The target is a DUF2795 domain-containing protein from Halovenus, and the sequence used here may be just one domain of it. The site is largely helical, with flanking loops, and mixes hydrophobic patches with charged side chains.

Target sequence: MAARPPSNDLDDEPDTVEFGIVALEARVDDRGVSFPISAGELEAAHGDLRLAVDPSGAKITLAEALAACEQERFESKQDLLNAMHPVFEEKRSSTGLIGRLRALVPF

Starting design, an 88-residue minibinder: SEKEKRRKRLIRMLKEYKKYLKQQAKVSKFIEDEELIKRLKKEIKSFKKVAKKLNKDDEEINELIDSIDKLYEIIKDQLLYVKKLKNQ

Predicted complex (target, then binder):
């Protein structure tokens, strides 16, 4: 059994990967973020968090996501999630899904 | 064979896309994203075009596409319902 990966972190790496605003909500809850909060305060405390944007594993940092978001202050968790949804969707769209599909059939 | 390699890649991409849609069905109850329906239609159309070119009669691929179509309809209905409530 010595060659197996550590089993103590199973809930950190579940079979179902959280992504997008669901992942953001989970990290905000886990970190105990209080509202209202500014984008600057979030970036300073949590900007290095890496968040998957889709199941394929494309990632964005919270700092990058906040920089792409024009909103400077979030009055509630839901306000943050609503403001960040288009940021995550923009990043997902940039992964080139349609191009990868087209490459499967050369015509 | 190359055709079977392409089939397996498509199935993996369909399964990943289904996972994405399952999450979008959960969040579409509270987000406002009027462009989401348009983006999903374009992506699903691309999946269907590729599936037809590879093998239009593939049972596993067709089952995944049916699941994706059902999830899309759930997402669309939820977004339209939220929009309807906003316009009351």
């Amino acid at each position: 059994m010595a060659a197996r990966p550590p089993s103590n972190d199973l809930d950190d790496e579940p079979d179902t990967v959280e992504f997008g605003i669901v992942a953001l909500e989970a990290r905000v809850d886990d970190r105990g973020v209080s509202f209202p909060i500014s984008a600057g305060e979030l970036e300073a405390a949590h900007g290095d968090l890496r968040l998957a944007v889709d199941p394929s594993g494309a990632k964005i940092t919270l700092a990058e996501a906040l920089a792409a978001c024009e909103q400077e202050r979030f009055e509630s968790k839901q306000d943050l999630l609503n403001a960040m949804h288009p940021v995550f969707e923009e990043k997902r769209s940039s992964t080139g899904l349609i191009g990868r599909l087209r490459a499967l059939v050369p015509f | 064979s190359e055709k079977e390699k392409r089939r397996k890649r498509l199935i993996r991409m369909l399964k990943e896309y289904k996972k994405y849609l399952k999450q979008q069905a959960k969040v579409s109850k509270f987000i406002e994203d009027e462009e989401l329906i348009k983006r999903l239609k374009k992506e699903i159309k691309s999946f269907k075009k590729v599936a037809k070119k590879l093998n239009k009669d593939d049972e596993e691929i067709n089952e995944l596409i049916d699941s994706i179509d059902k999830l899309y309809e759930i997402i669309k209905d939820q977004l339209l319902y939220v929009k309807k409530l906003k316009n009351q």

All structures and outcomes below are computed predictions, not laboratory measurements. Each round makes swaps in the binder and compares the result with the reference, the best design so far.

## Round 1: Positions 39 and 40

R39H/L40W is predicted to bind much worse. The binder's Arg39 formed a salt bridge with target Glu89, which the shorter, mostly neutral histidine does not replace. Tryptophan at 40 only grazes target Arg92, as leucine did, so the lost charge pair is a plausible cause.

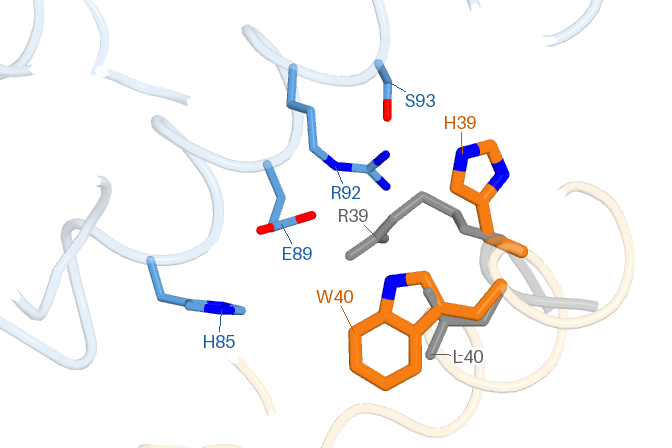
R39H/L40W near target Glu89 and Arg92, with old side chains in gray, new ones in orange and target residues in blue. Each close-up shows one of several predicted models, with close polar atoms joined by dashes; a bond that most other predictions lack is treated as absent in the text.

## Round 2: Three swaps in helix 2

With R39N/E43Q/F47W, predicted affinity decreases sharply, and the complex has no reliable pose. In the reference, binder Arg39 and Glu43 pair with target Glu89 and Arg92, while binder Phe47 rests on target Leu97 and Leu101. Neutral amides cannot form those salt bridges, and tryptophan may crowd the leucines.

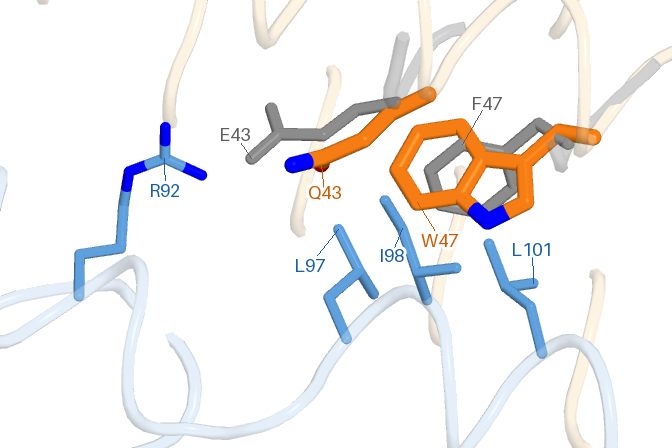
E43Q/F47W overlaid on the earlier design's pose, beside target Arg92, Leu97, Ile98 and Leu101.

## Round 3: Two tyrosines and a lysine

Y17I/Y20L/K53M makes the modelled interaction far weaker. Isoleucine at 17 still meets target Leu97, but leucine at 20 gives up the tyrosine's hydrogen bonds to target Glu89 and Arg92 and its packing on target Pro55. Methionine at 53 also loses a hydrogen bond to the backbone of target Phe107.

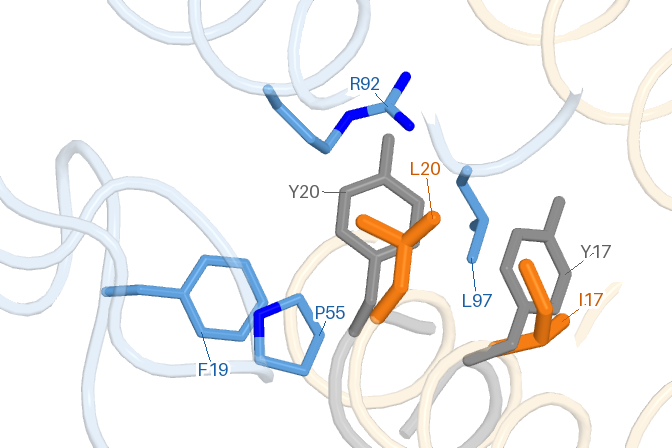
Y20L/Y17I near target Phe19, Pro55, Arg92 and Leu97, with the old binder overlaid on the new pose.

## Round 4: Close chemical relatives

The predicted effect of K19R/Q23E/E43D is strongly negative. Arginine at 19 gains a salt bridge to target Glu13, and glutamate at 23 shifts a hydrogen bond from the backbone of target Phe19 to that of Val22. Aspartate at 43 keeps the charge but loses the bridge to target Arg92, suggesting that reach matters too.

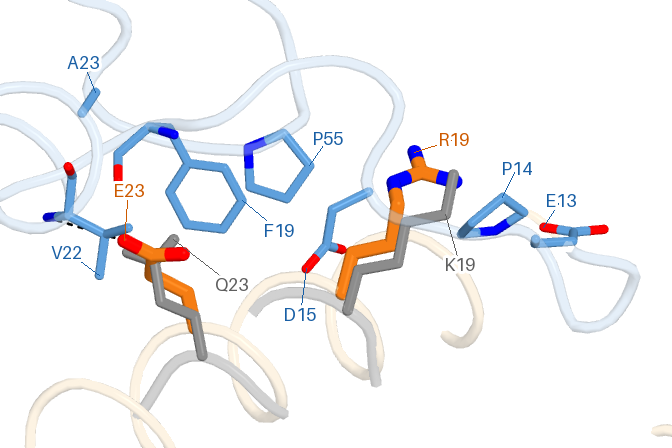
Q23E/K19R with target Glu13, Phe19, Val22 and Pro55.

## Round 5: Two glycines

K19G/I31G is predicted to be highly deleterious. The binder loses packing on target Pro55 and His85, although Gly31 gains a backbone hydrogen bond to target Asn82. Glycine's flexibility may also loosen helix 1 and the following loop.

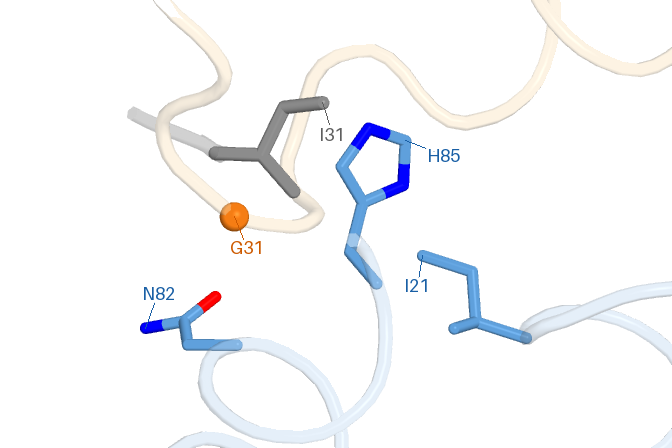
I31G beside target Ile21, Asn82 and His85.

## Round 6: Along helix 2

Predicted affinity decreases with E43N/V50T/L54I. Asparagine at 43 lacks the salt bridge to target Arg92. Threonine at 50 brings a hydroxyl into a hydrophobic patch and loses target Leu104, though isoleucine at 54 picks that residue up.

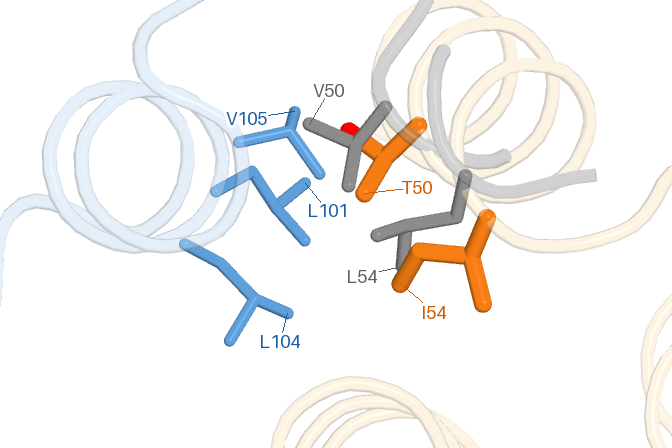
V50T/L54I against target Leu101, Leu104 and Val105.

## Round 7: Two acids and a leucine

E16A/D33N/L40Y is predicted to bind far worse. Alanine at 16 trades target Ser56 for Leu97, and asparagine at 33 loses the aspartate's hydrogen bond to target His85. Tyrosine at 40 hydrogen-bonds to target Glu89 while binder Arg39 loses its bridge there, possibly a poor exchange.

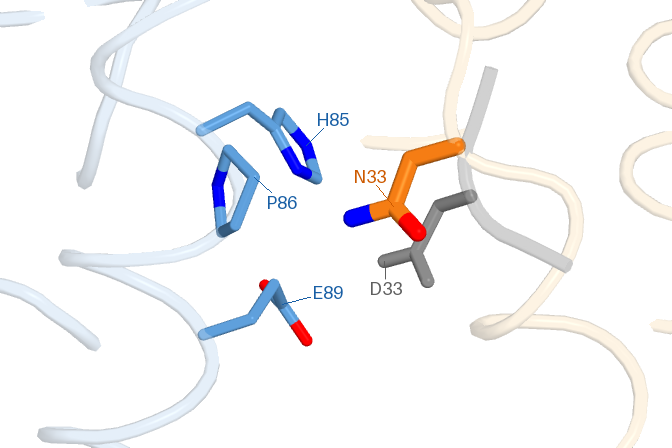
D33N near target His85, Pro86 and Glu89.

## Round 8: Positions 16 and 24

With E16I/Q24F, predicted affinity increases. Glutamine at 24 made little contact, whereas phenylalanine packs against target Arg92, and aromatic rings generally suit arginine's flat, charged end. Isoleucine at 16 only brushes target Pro55 and Leu97, but removes a charge near these nonpolar residues. Either swap could be responsible.

The gain comes even though binder Tyr20 loses its hydrogen bonds to target Glu89 and Arg92. Both swaps carry forward into the new reference.

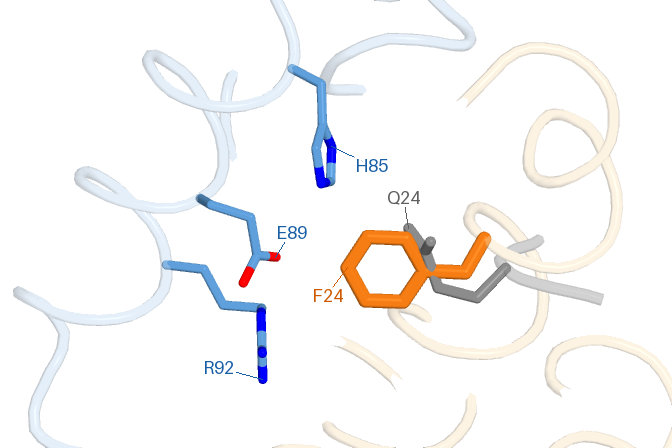
Q24F beside target His85, Glu89 and Arg92.

## Round 9: Two leucines

M13L/K19L is predicted to be neutral. Leucine at 13 keeps target Leu97, Arg100 and Leu101 but loses Leu104, while leucine at 19 adds target Phe19 to its Pro55 contact. The reference stays unchanged.

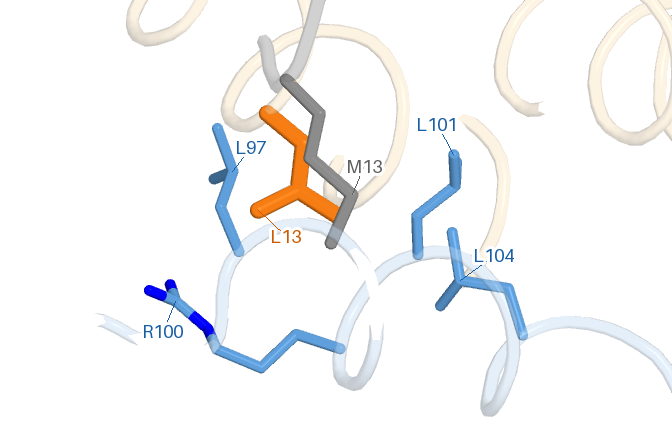
M13L among target Leu97, Arg100, Leu101 and Leu104.

## Round 10: Positions 6, 36 and 46

The modelled interaction gets weaker with R6L/L36M/S46E. All three positions gain contact: binder Leu6 with target Leu104, Met36 with target His85 and Glu89, and Glu46 through a salt bridge to target Arg102. Elsewhere, binder Phe24 comes off target Arg92, which may offset those gains.

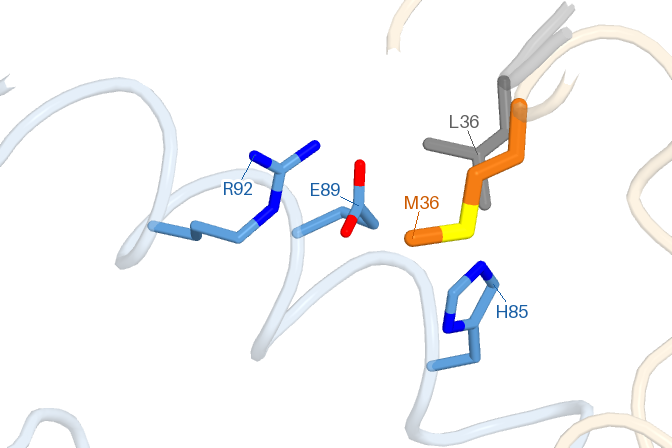
L36M near target His85, Glu89 and Arg92.

## Round 11: Two tryptophans

F30W/E43W has a large negative predicted effect and leaves the binding pose uncertain. Binder Phe30 had rested against target Glu25 and Leu81, where a larger ring may not fit. Tryptophan at 43 also cannot form a salt bridge with target Arg92.

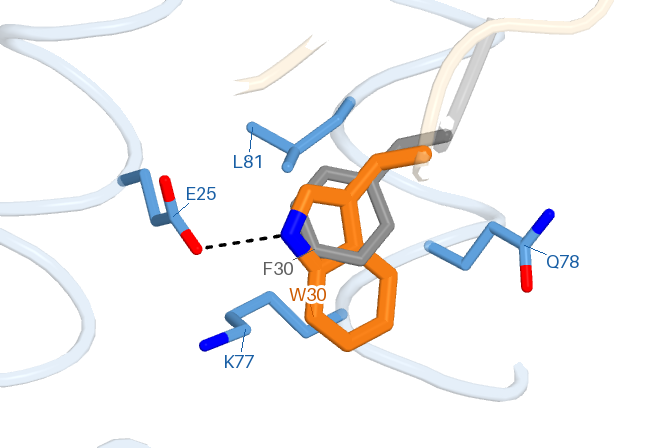
F30W with target Glu25, Lys77, Gln78 and Leu81.

## Round 12: Positions 19, 30 and 50

K19L/F30Y/V50M is predicted to bind worse. Leucine at 19 moves from target Pro55 to Phe19, tyrosine at 30 trades target Glu25 for Gln78, and methionine at 50 keeps valine's partners. K19L was part of a neutral pair in round 9, so suspicion leans toward the other swaps. Binder Phe24 again loses target Arg92.

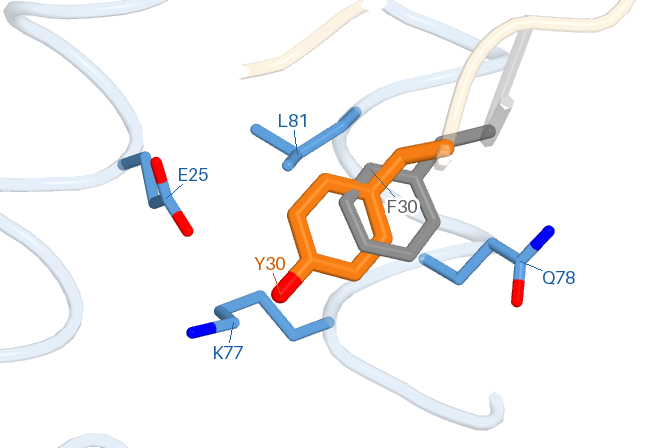
F30Y with target Glu25, Lys77, Gln78 and Leu81.

## Round 13: Positions 16 and 40

For I16L/L40R, predicted affinity decreases steeply. Leucine at 16 packs on target Pro55, and arginine at 40 bridges to target Glu89 but sits near the like-charged Arg92. The pose shifts, pulling binder Met13 off target Leu97 and binder Phe24 off target Arg92. All three variants that replace binder Leu40 fare badly, hinting at a role in positioning the helices.

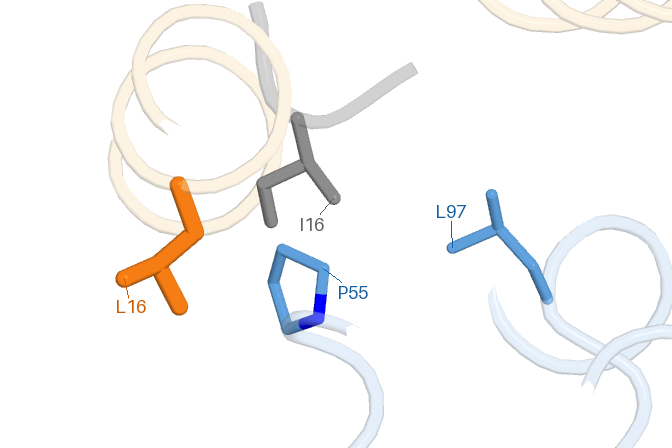
I16L beside target Pro55 and Leu97.

## Round 14: Two amides

Y20Q/R39N is predicted to be strongly deleterious. Glutamine at 20 retains the tyrosine's packing partners and adds a hydrogen bond to target Arg92. Asparagine at 39 hardly reaches target Glu89, making the missing salt bridge the more visible loss.

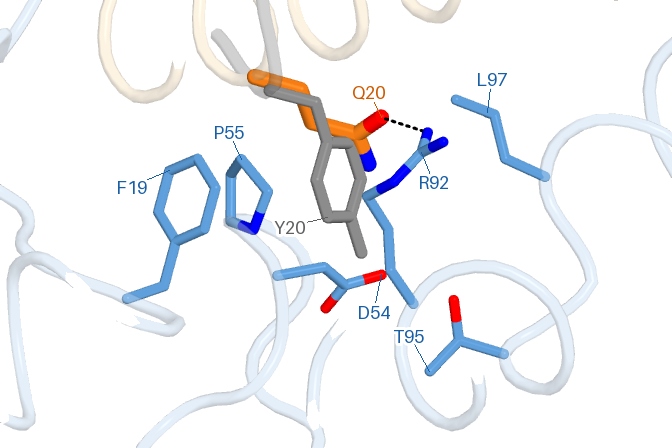
Y20Q among target Phe19, Pro55, Arg92 and Leu97.

## Round 15: Positions 6 and 19

R6E/K19M leaves predicted affinity essentially unchanged. Position 6 has only marginal contact with target Leu104 under either charge. Methionine at 19 keeps target Pro55 and adds Phe19, suggesting that lysine's carbon chain matters more here than its charge. Neither swap is kept.

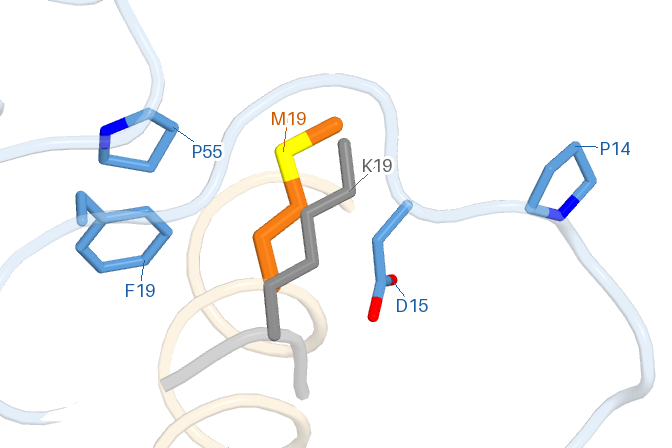
K19M near target Phe19 and Pro55.

## Round 16: Positions 32 and 43

E32Y/E43Q makes the modelled interaction much weaker. Tyrosine at 32 keeps a backbone hydrogen bond to target Asn82 but loses the packing there. Glutamine at 43 matches glutamate's size and still touches target Ile98, yet the bridge to target Arg92 disappears, as does binder Phe24's contact with it. This suggests that position 43 needs charge as well as length.

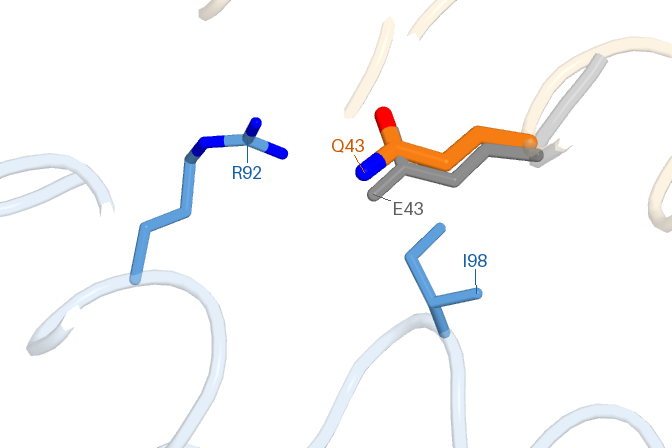
E43Q beside target Arg92 and Ile98.

## Round 17: Positions 10, 13 and 31

L10Y/M13L/I31L is predicted to be beneficial. Tyrosine at 10 spans target Leu101 and Leu104, where leucine reached only Leu104. Leucine at 13 lets go of target Leu104, and leucine at 31 preserves packing on target His85. The ring's wider coverage is a plausible explanation, though no variant tests it alone. All three swaps join the reference.

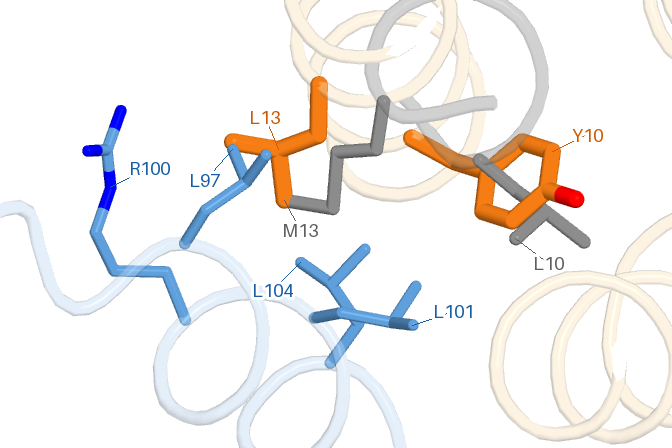
M13L/L10Y against target Leu97, Arg100, Leu101 and Leu104.

## Round 18: Positions 30 and 33

The predicted effect of F30L/D33N is negative. Leucine at 30 keeps target Leu81 and the backbone hydrogen bonds to target Gln78 and Asn82, but loses Glu25. Asparagine at 33 removes a charge near target Glu89 but, as in round 7, forfeits the hydrogen bond to target His85.

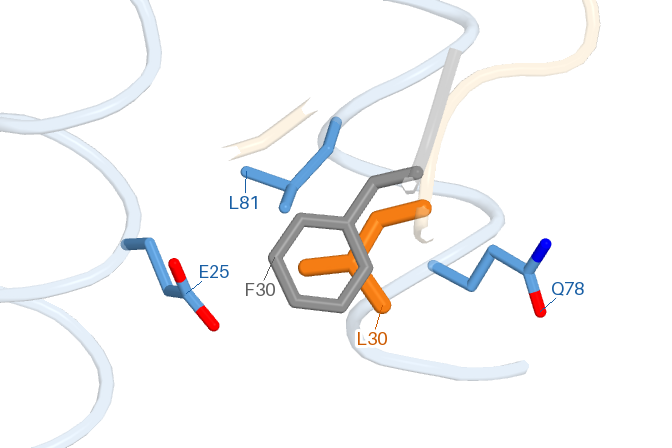
F30L with target Glu25, Gln78 and Leu81.

## Round 19: Positions 19, 30 and 43

K19E/F30L/E43F is predicted to bind much worse, with no dependable pose to inspect. The swaps put an acid where the binder meets target Phe19 and Pro55, shrink the side chain facing target Leu81, and remove the charge that pairs with target Arg92.

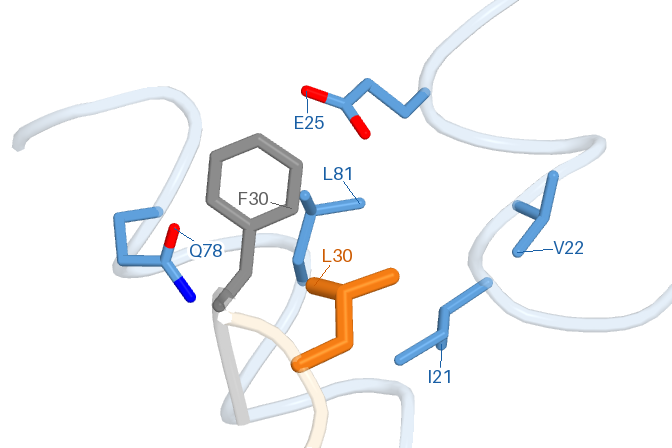
F30L near target Ile21, Val22, Glu25, Gln78 and Leu81.

## What this target wants

The best design comes from round 17. It carries L10Y/M13L/E16I/Q24F/I31L and is predicted to bind far better than the start, with a confidently modelled interface.

Final design: SEKEKRRKRYIRLLKIYKKYLKQFAKVSKFLEDEELIKRLKKEIKSFKKVAKKLNKDDEEINELIDSIDKLYEIIKDQLLYVKKLKNQ

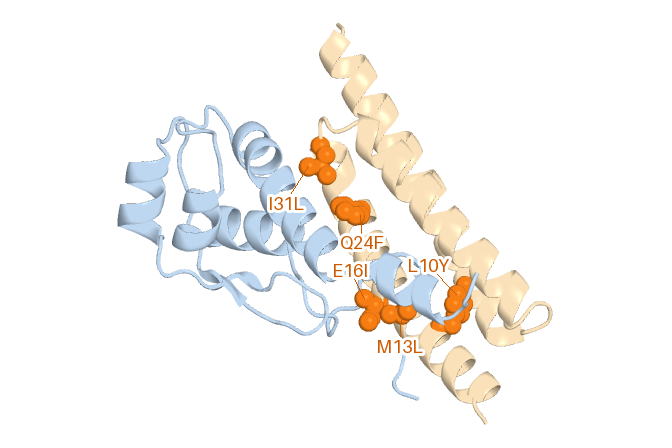
The final complex, with the target in pale blue, the binder in pale orange and side chains that differ from the start as orange spheres.

The predictions favor broad hydrophobic coverage of target Leu97, Ile98, Leu101, Leu104 and Val105, supplied by binder Tyr10, Leu13, Ile16, Tyr17, Phe47, Val50 and Leu54. They also favor aromatic rings at binder positions 20, 24 and 30: tyrosine against target Phe19, Pro55 and Arg92, phenylalanine against Arg92, and another phenylalanine against Glu25 and Leu81. Binder position 31 suits an aliphatic side chain on target His85, while positions 6 and 19 allow some variation.

Among polar contacts, the predictions favor binder Arg39 paired with target Glu89, binder Glu43 with target Arg92, and binder Asp33 with target His85. Every variant that replaces one of these fares worse, although always alongside other swaps. The changes to avoid, on this evidence, are shortening or neutralizing those side chains, replacing binder Leu40 with something bulkier, substituting glycine at the interface, and adding peripheral contacts at the expense of the packing around target Arg92.